Client: The target is auracyanin-A from Chloroflexus aurantiacus.

Target sequence: CGGGGSSGGSTGGGSGSGPVTIEIGSKGEELAFDKTELTVSAGQTVTIRFKNNSAVQQHNWILVKGGEAEAANIANAGLSAGPAANYLPADKSNIIAESPLANGNETVEVTFTAPAAGTYLYICTVPGHYPLMQGKLVVN

Starting minibinder: DNYKMETIKRIEDPRGDYEKLRKEAYEFARELNGTEIKEYDRPVISFNVTRNGEDYIILAVFNPKKDEGVMYLYFYLLRKVEQ

Predicted structure:
Amino acid sequence: CGGGGSSGGSTGGGSGSGPVTIEIGSKGEELAFDKTELTVSAGQTVTIRFKNNSAVQQHNWILVKGGEAEAANIANAGLSAGPAANYLPADKSNIIAESPLANGNETVEVTFTAPAAGTYLYICTVPGHYPLMQGKLVVN
Amino acid sequence: DNYKMETIKRIEDPRGDYEKLRKEAYEFARELNGTEIKEYDRPVISFNVTRNGEDYIILAVFNPKKDEGVMYLYFYLLRKVEQ
């Protein structure tokens, strides 16, 4: 039967009501995500499975509440926070979800409840990465 | 605080020589009278610049393009924007 099983999870997003796992990675060694737009439904349980495809760079996947100003502020505050703090400020008020810091070739995961409908930025906050490493989470 | 970030310079080394580009990053910081120069693991260099009474942070970010055999060094200006 071709009905949707629970195995395998979603790629590239889509409208759904049940839990979804979305795979996203770095674009090889480049400072970029390999997907720049993901789509989920409000209230959905979402697991981001982030693969760091660089052997040498560290990356994370951080979902921001707000826009470019909030993203820049988080990334700038993370600049001095260091790897033990996942390059994030102690103030998490504009962070909806944070993956662990992925070392070279690691896969990390974060599970969160999709926020209210809207468009949200996801970024890497490792120092200097976010201008090139951002994307949009569209929540329907 | 609101920030805007823009690319102000890009340089490259066609042999991927990190140490050469790192030296060039420090030279650029000196040209701009940069202060509080810091190096971060996973090579990023930051420094502060004051120009026309305004303060900026510059991030020198190394971006390897292994399929081209080239390393790029991007300089981003992080500018605080008043509301």

Consultant: All structures and binding changes here are predicted by a computational model, and none is measured.

Client: The first step mutates the binder from R to Y at position 42, P to K at position 64 and Y to S at position 76. The old residues touch target Q58, E29 and P131, respectively. What happens?

Consultant: It ranks worse than the start, which remains the working design. No reliable pose emerges, so losing the ring against target P131 is only a possible cause.

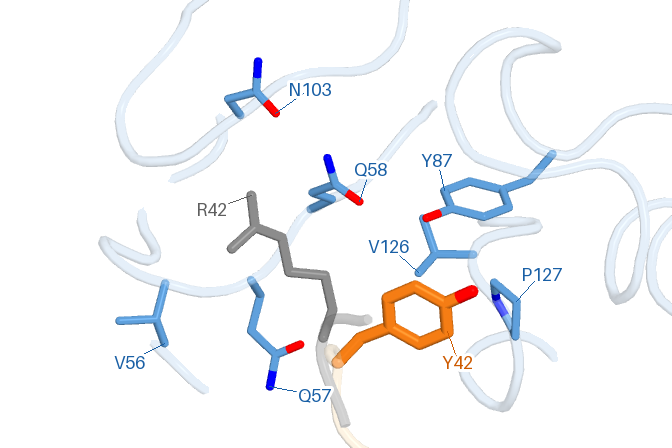
R to Y at position 42 (old side chain gray, new orange), with target V56, Q57, Q58 and P127 in blue. These views use one predicted model apiece and draw its polar contacts as dashes; the text counts only contacts that most of the models share.

Client: What about N to S at position 2 and R to L at position 42, which contact target A69 and Q58?

Consultant: The ranking holds about level. Neither replacement keeps a steady contact, but binder Y3 gains target A72 and binder I57 gains target L79, perhaps compensating. Neither mutation is kept.

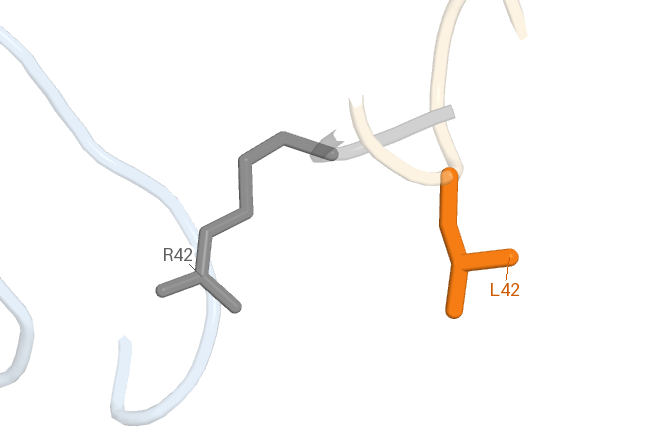
R to L at position 42, with the old binder overlaid on the new pose.

Client: Next come D to S at position 13, R to F at position 42 and K to Y at position 66. D13 has no steady partner; the others meet target Q58 and E29.

Consultant: It ranks about the same and is set aside. Binder F42 spreads across target V56, Q57 and Q58, and binder Y66 stays on target E29, so broader contact need not bring a gain.

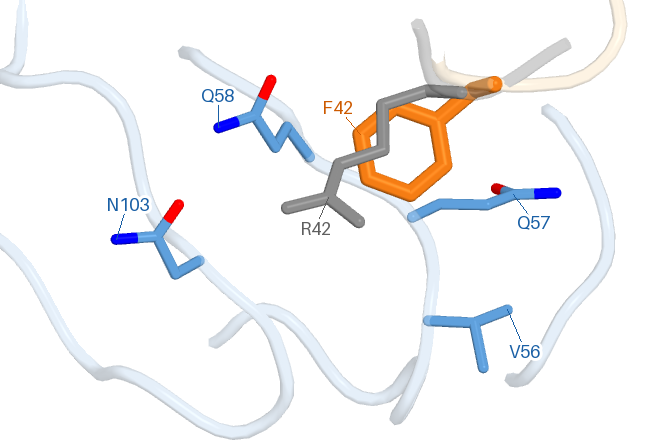
R to F at position 42, with target V56, Q57 and Q58.

Client: And R to Y at position 42, K to H at position 66 and Y to D at position 76, now against target Q58, E29 and P131?

Consultant: That ranks worse and is dropped. The pose is uncertain, though a small polar residue again replaces binder Y76, suggesting that target P131 prefers a nonpolar partner.

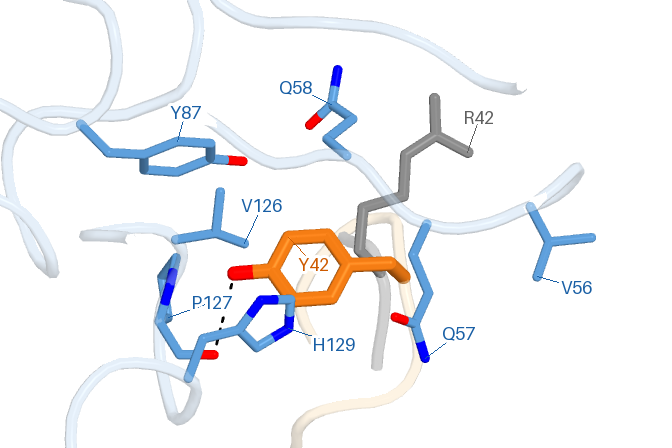
R to Y at position 42, with target Q57, Q58, Y87 and H129.

Client: Take N to D at position 2 and K to E at positions 65 and 66. Binder N2 touches target A69, while the lysines form a salt bridge with target E30 and rest on E29, respectively.

Consultant: Little changes, so the working design stays. Binder E66 gains hydrogen bonds with target E29 and E30, but both new glutamates sit near E30's negative charge and the salt bridge disappears. These effects may cancel.

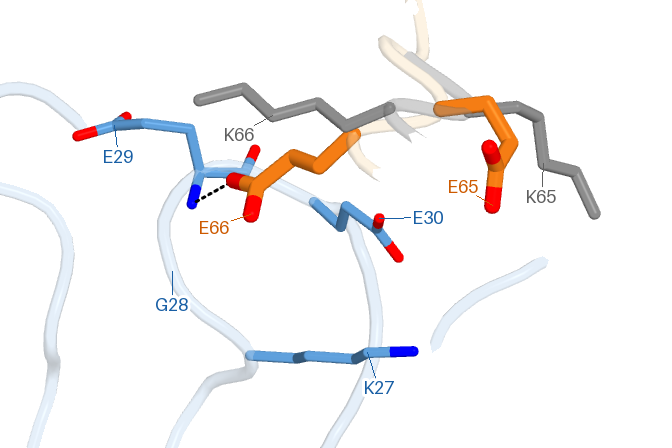
K to E at positions 65 and 66, overlaid, with target K27 through E30.

Client: What does K to E at position 66 do alone, where the lysine rests on target E29?

Consultant: It ranks slightly better and becomes the working design. The glutamate also rests on E29, so the contacts leave the gain unexplained.

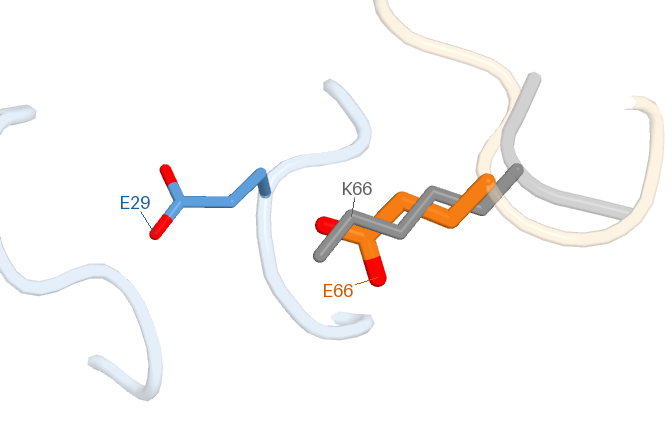
K to E at position 66, overlaid, with target E29.

Client: Now M to V at position 5 and N to K at position 63. The methionine lies against target Y130 and P131; the asparagine touches target L31 and L132 and hydrogen-bonds to L31's backbone.

Consultant: This ranks far worse and is discarded. Without a dependable pose, I can only suggest that valine lacks reach or that lysine's charge suits the leucines poorly.

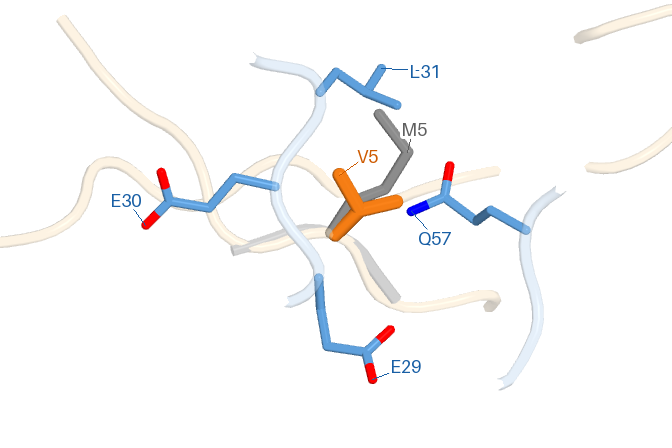
M to V at position 5, overlaid, with target E29, E30, L31 and Q57.

Client: Then P to F at position 43, P to Y at position 64 and Y to F at position 76? P43 grazes target Q57; the others contact target E29 and P131.

Consultant: The result ranks better, and all three carry forward. Binder F43 covers target V56 and Q57, binder F76 reaches target L132 as well as P131, and binder Y64 just brushes target E30. Added nonpolar packing probably helps, though no mutation is isolated.

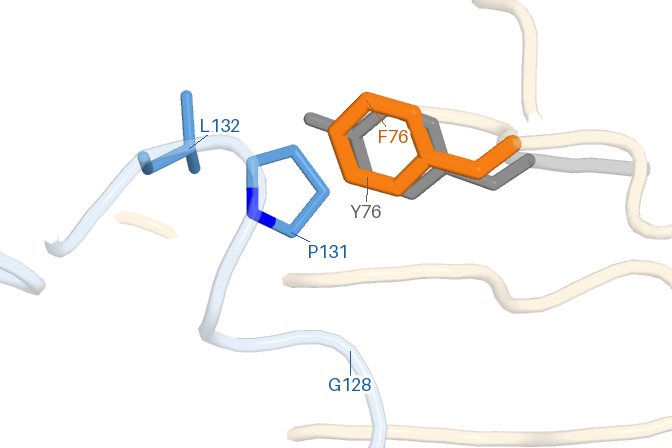
Y to F at position 76, with target G128, P131 and L132.

Client: Consider M to W at position 5, N to W at position 63 and F to M at position 76. Their target partners are Y130 and P131, L31 and L132, and P131 and L132, respectively.

Consultant: It ranks far worse and is not kept. Binder W5 contacts a wider patch, including target A72, A75 and N76, but W63 lacks the hydrogen bond to target L31, and binder M76 and Y74 lose target L132. Extra bulk may disrupt the fit around those leucines.

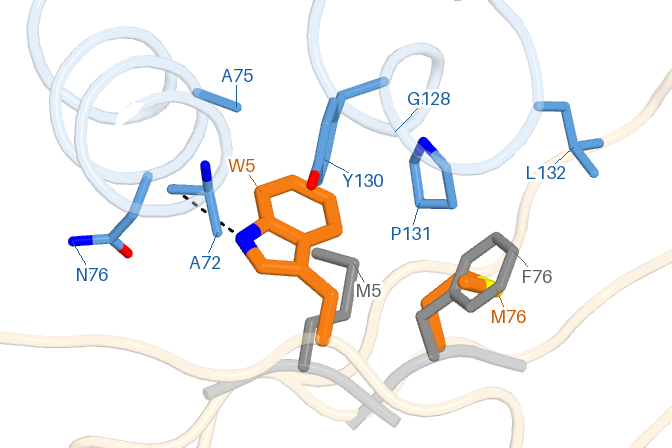
M to W at position 5 and F to M at position 76, with target A72, Y130, P131 and L132.

Client: How about N to Y at position 2, F to N at position 43 and F to Y at position 76? N2 grazes target N73, one ring covers target V56 and Q57, and the other P131 and L132.

Consultant: They rank worse and are dropped. Binder Y2 skims target E70 and N73. Binder N43 touches target L31 and hydrogen-bonds to Q57 but leaves V56, while binder Y76 loses target L132. Reduced nonpolar packing is a plausible cause.

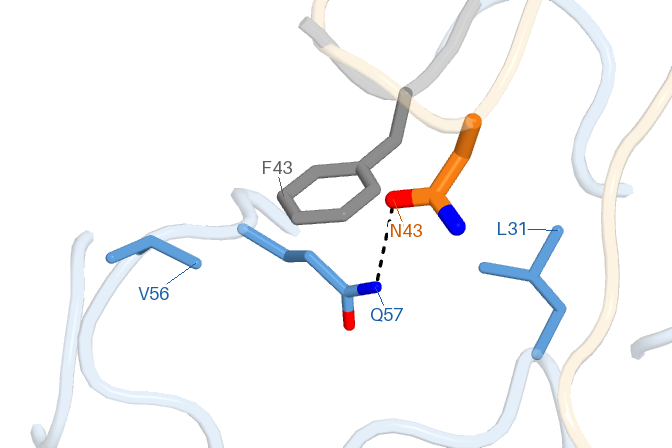
F to N at position 43, with target L31, V56 and Q57.

Client: And F to M at position 62, which only brushes target L31?

Consultant: The ranking hardly moves, and F62 stays. Methionine makes the same faint contact, suggesting a peripheral position.

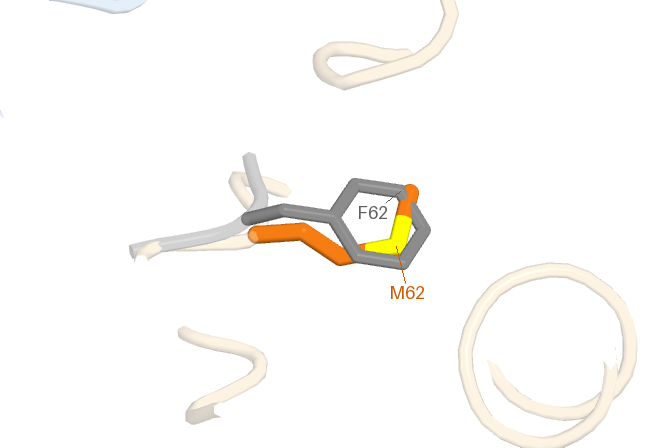
F to M at position 62 of the binder.

Client: Next are I to L at position 8, E to R at position 27 and D to N at position 41. The first two lack steady contacts; D41 skims target Q57 and Q58.

Consultant: This ranks about the same, and none is adopted. Binder N41 grazes target V56 and Q57 and the others stay clear, so these side chains probably contribute little directly.

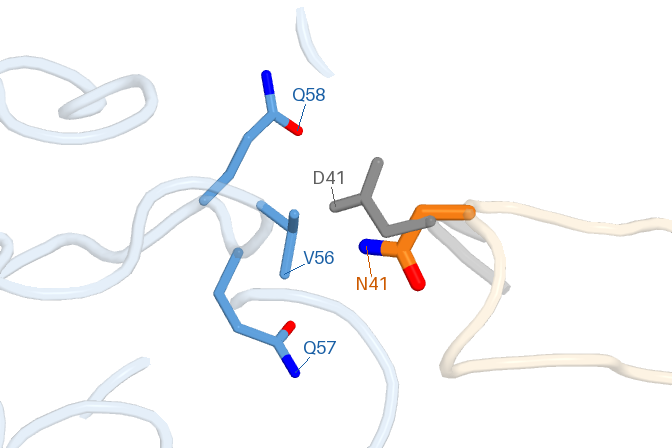
D to N at position 41, with target V56, Q57 and Q58.

Client: What of D to H at position 1, F to N at position 43 and I to Y at position 57? In order, they graze target N73, cover V56 and Q57, and touch L79.

Consultant: The step comes out level, leaving the working design unchanged. The new residues hydrogen-bond to target N73, Q57 and N76, respectively, but lost packing, including at target V56, may offset that.

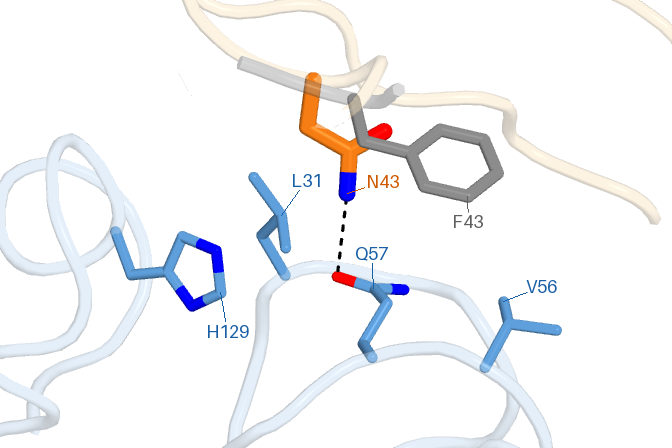
F to N at position 43, with target L31, V56, Q57 and H129.

Client: Then N to Y at position 2, Y to H at position 40 and D to I at position 41? Y40 rests on target P127; N2 brushes target N73, and D41 skims target Q57 and Q58.

Consultant: That combination ranks worse and is set aside. Binder Y2 meets target A69, binder H40 touches target L79 and P127, and binder I41 makes only glancing contacts. Binder Y3 loses target N73 and N76, which may matter, as may the smaller ring at position 40.

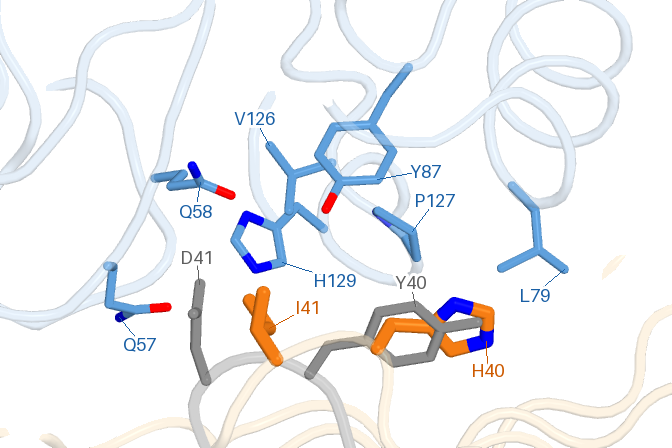
Y to H at position 40 and D to I at position 41, with target Q58, L79 and P127.

Client: Now T to K at position 50, F to R at position 62 and L to N at position 78. T50 lacks steady contact, F62 grazes target L31, and L78 lies against target N76.

Consultant: It ranks better and becomes the working design. Binder N78 hydrogen-bonds to target N76, while binder K50 and R62 gain no contacts. Pairing two amides is a plausible benefit, but binder M5 and E66 also gain contacts, so credit is uncertain.

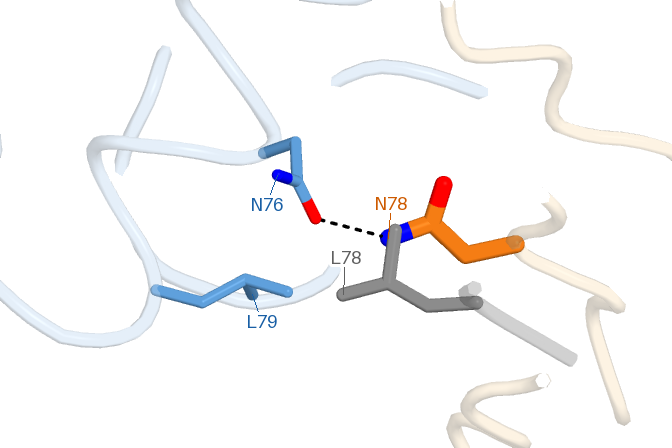
L to N at position 78, with target N76 and L79.

Client: What about N to Y at position 2 and E to K at position 27? Binder N2 now hydrogen-bonds to target N73, and binder E27 has no steady partner.

Consultant: The pair ranks slightly better and is kept. Binder Y2 settles on target A69, while the new lysine stays clear. That packing may help, though the same tyrosine appears in combinations that rank worse.

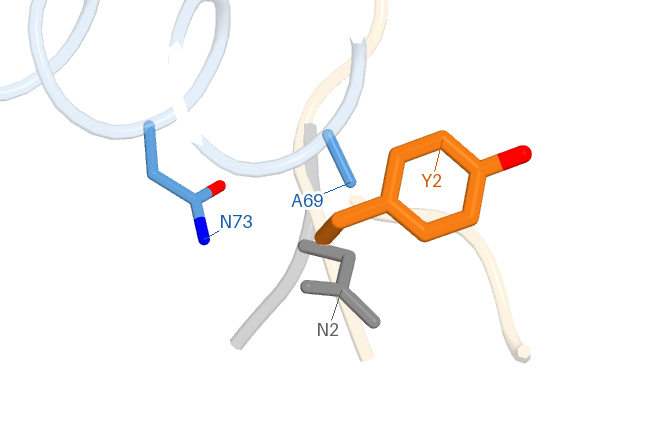
N to Y at position 2, with target A69 and N73.

Client: And Y to N at position 40 with R to M at position 62? The tyrosine rests on target P127 and hydrogen-bonds to target L79's backbone; the arginine brushes target L31.

Consultant: This ranks worse, so neither stays. Binder N40 loses the bond and scarcely reaches P127, while binder M62 still grazes L31. Since methionine there makes little difference in an earlier step, losing the tyrosine is the likelier cause.

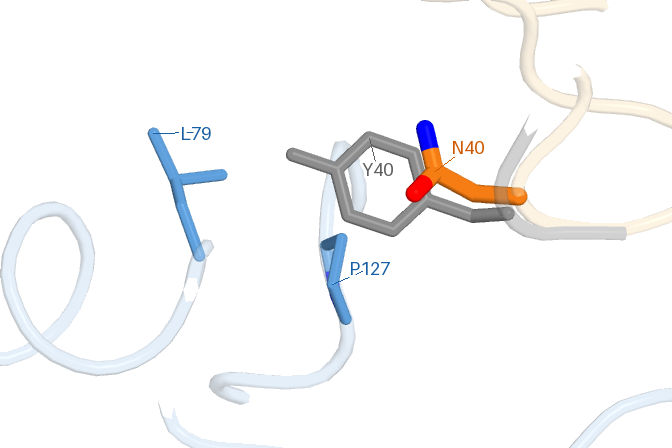
Y to N at position 40, with target L79 and P127.

Client: What about E to K at position 66? The glutamate now touches target K27 and G28 and forms hydrogen bonds with E29 and E30.

Consultant: The reversal ranks worse and is dropped. Lysine keeps target K27 and the backbone bond to E30, but loses G28 and the bond to E29's backbone. Its positive charge probably also suits target K27 less well.

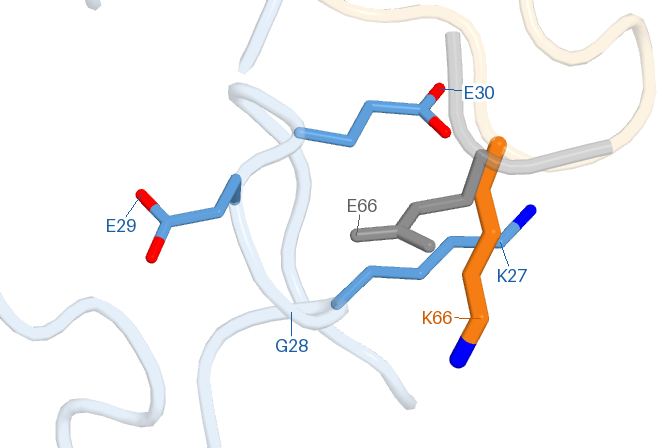
E to K at position 66, with target K27 through E30.

Client: Which design is best overall?

Consultant: The working design from step sixteen, which ranks far better than the start and has a confidently predicted interface.

Final sequence: DYYKMETIKRIEDPRGDYEKLRKEAYKFARELNGTEIKEYDRFVISFNVKRNGEDYIILAVRNYKEDEGVMYLYFFLNRKVEQ

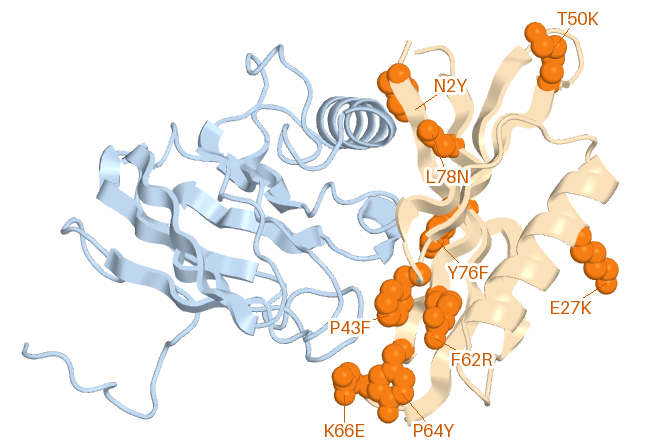
The final complex, with the target pale blue, the binder pale orange and mutated side chains as orange spheres.

Client: What does this target want from a binder?

Consultant: The predictions favor nonpolar packing on the target's P127 to L132 stretch. On the binder, that means methionine at position 5, phenylalanine at 76 and a tyrosine at 40 that also reaches target L79's backbone, supported by binder V44, V61 and Y74. Phenylalanine at 43 covers target V56 and Q57.

Around that patch, they favor asparagines at 63 and 78, hydrogen-bonded to target L31's backbone and N76. Binder K65 pairs with target E30, while acidic binder E66 and D67 face target K27. Of these preferences, only glutamate at 66 is isolated by single mutations.

The predictions argue against lysine at 66 and, less certainly, against small polar residues at 76, shorter side chains at 40, and replacing binder M5 and N63 together, even when bulkier residues touch more of the target.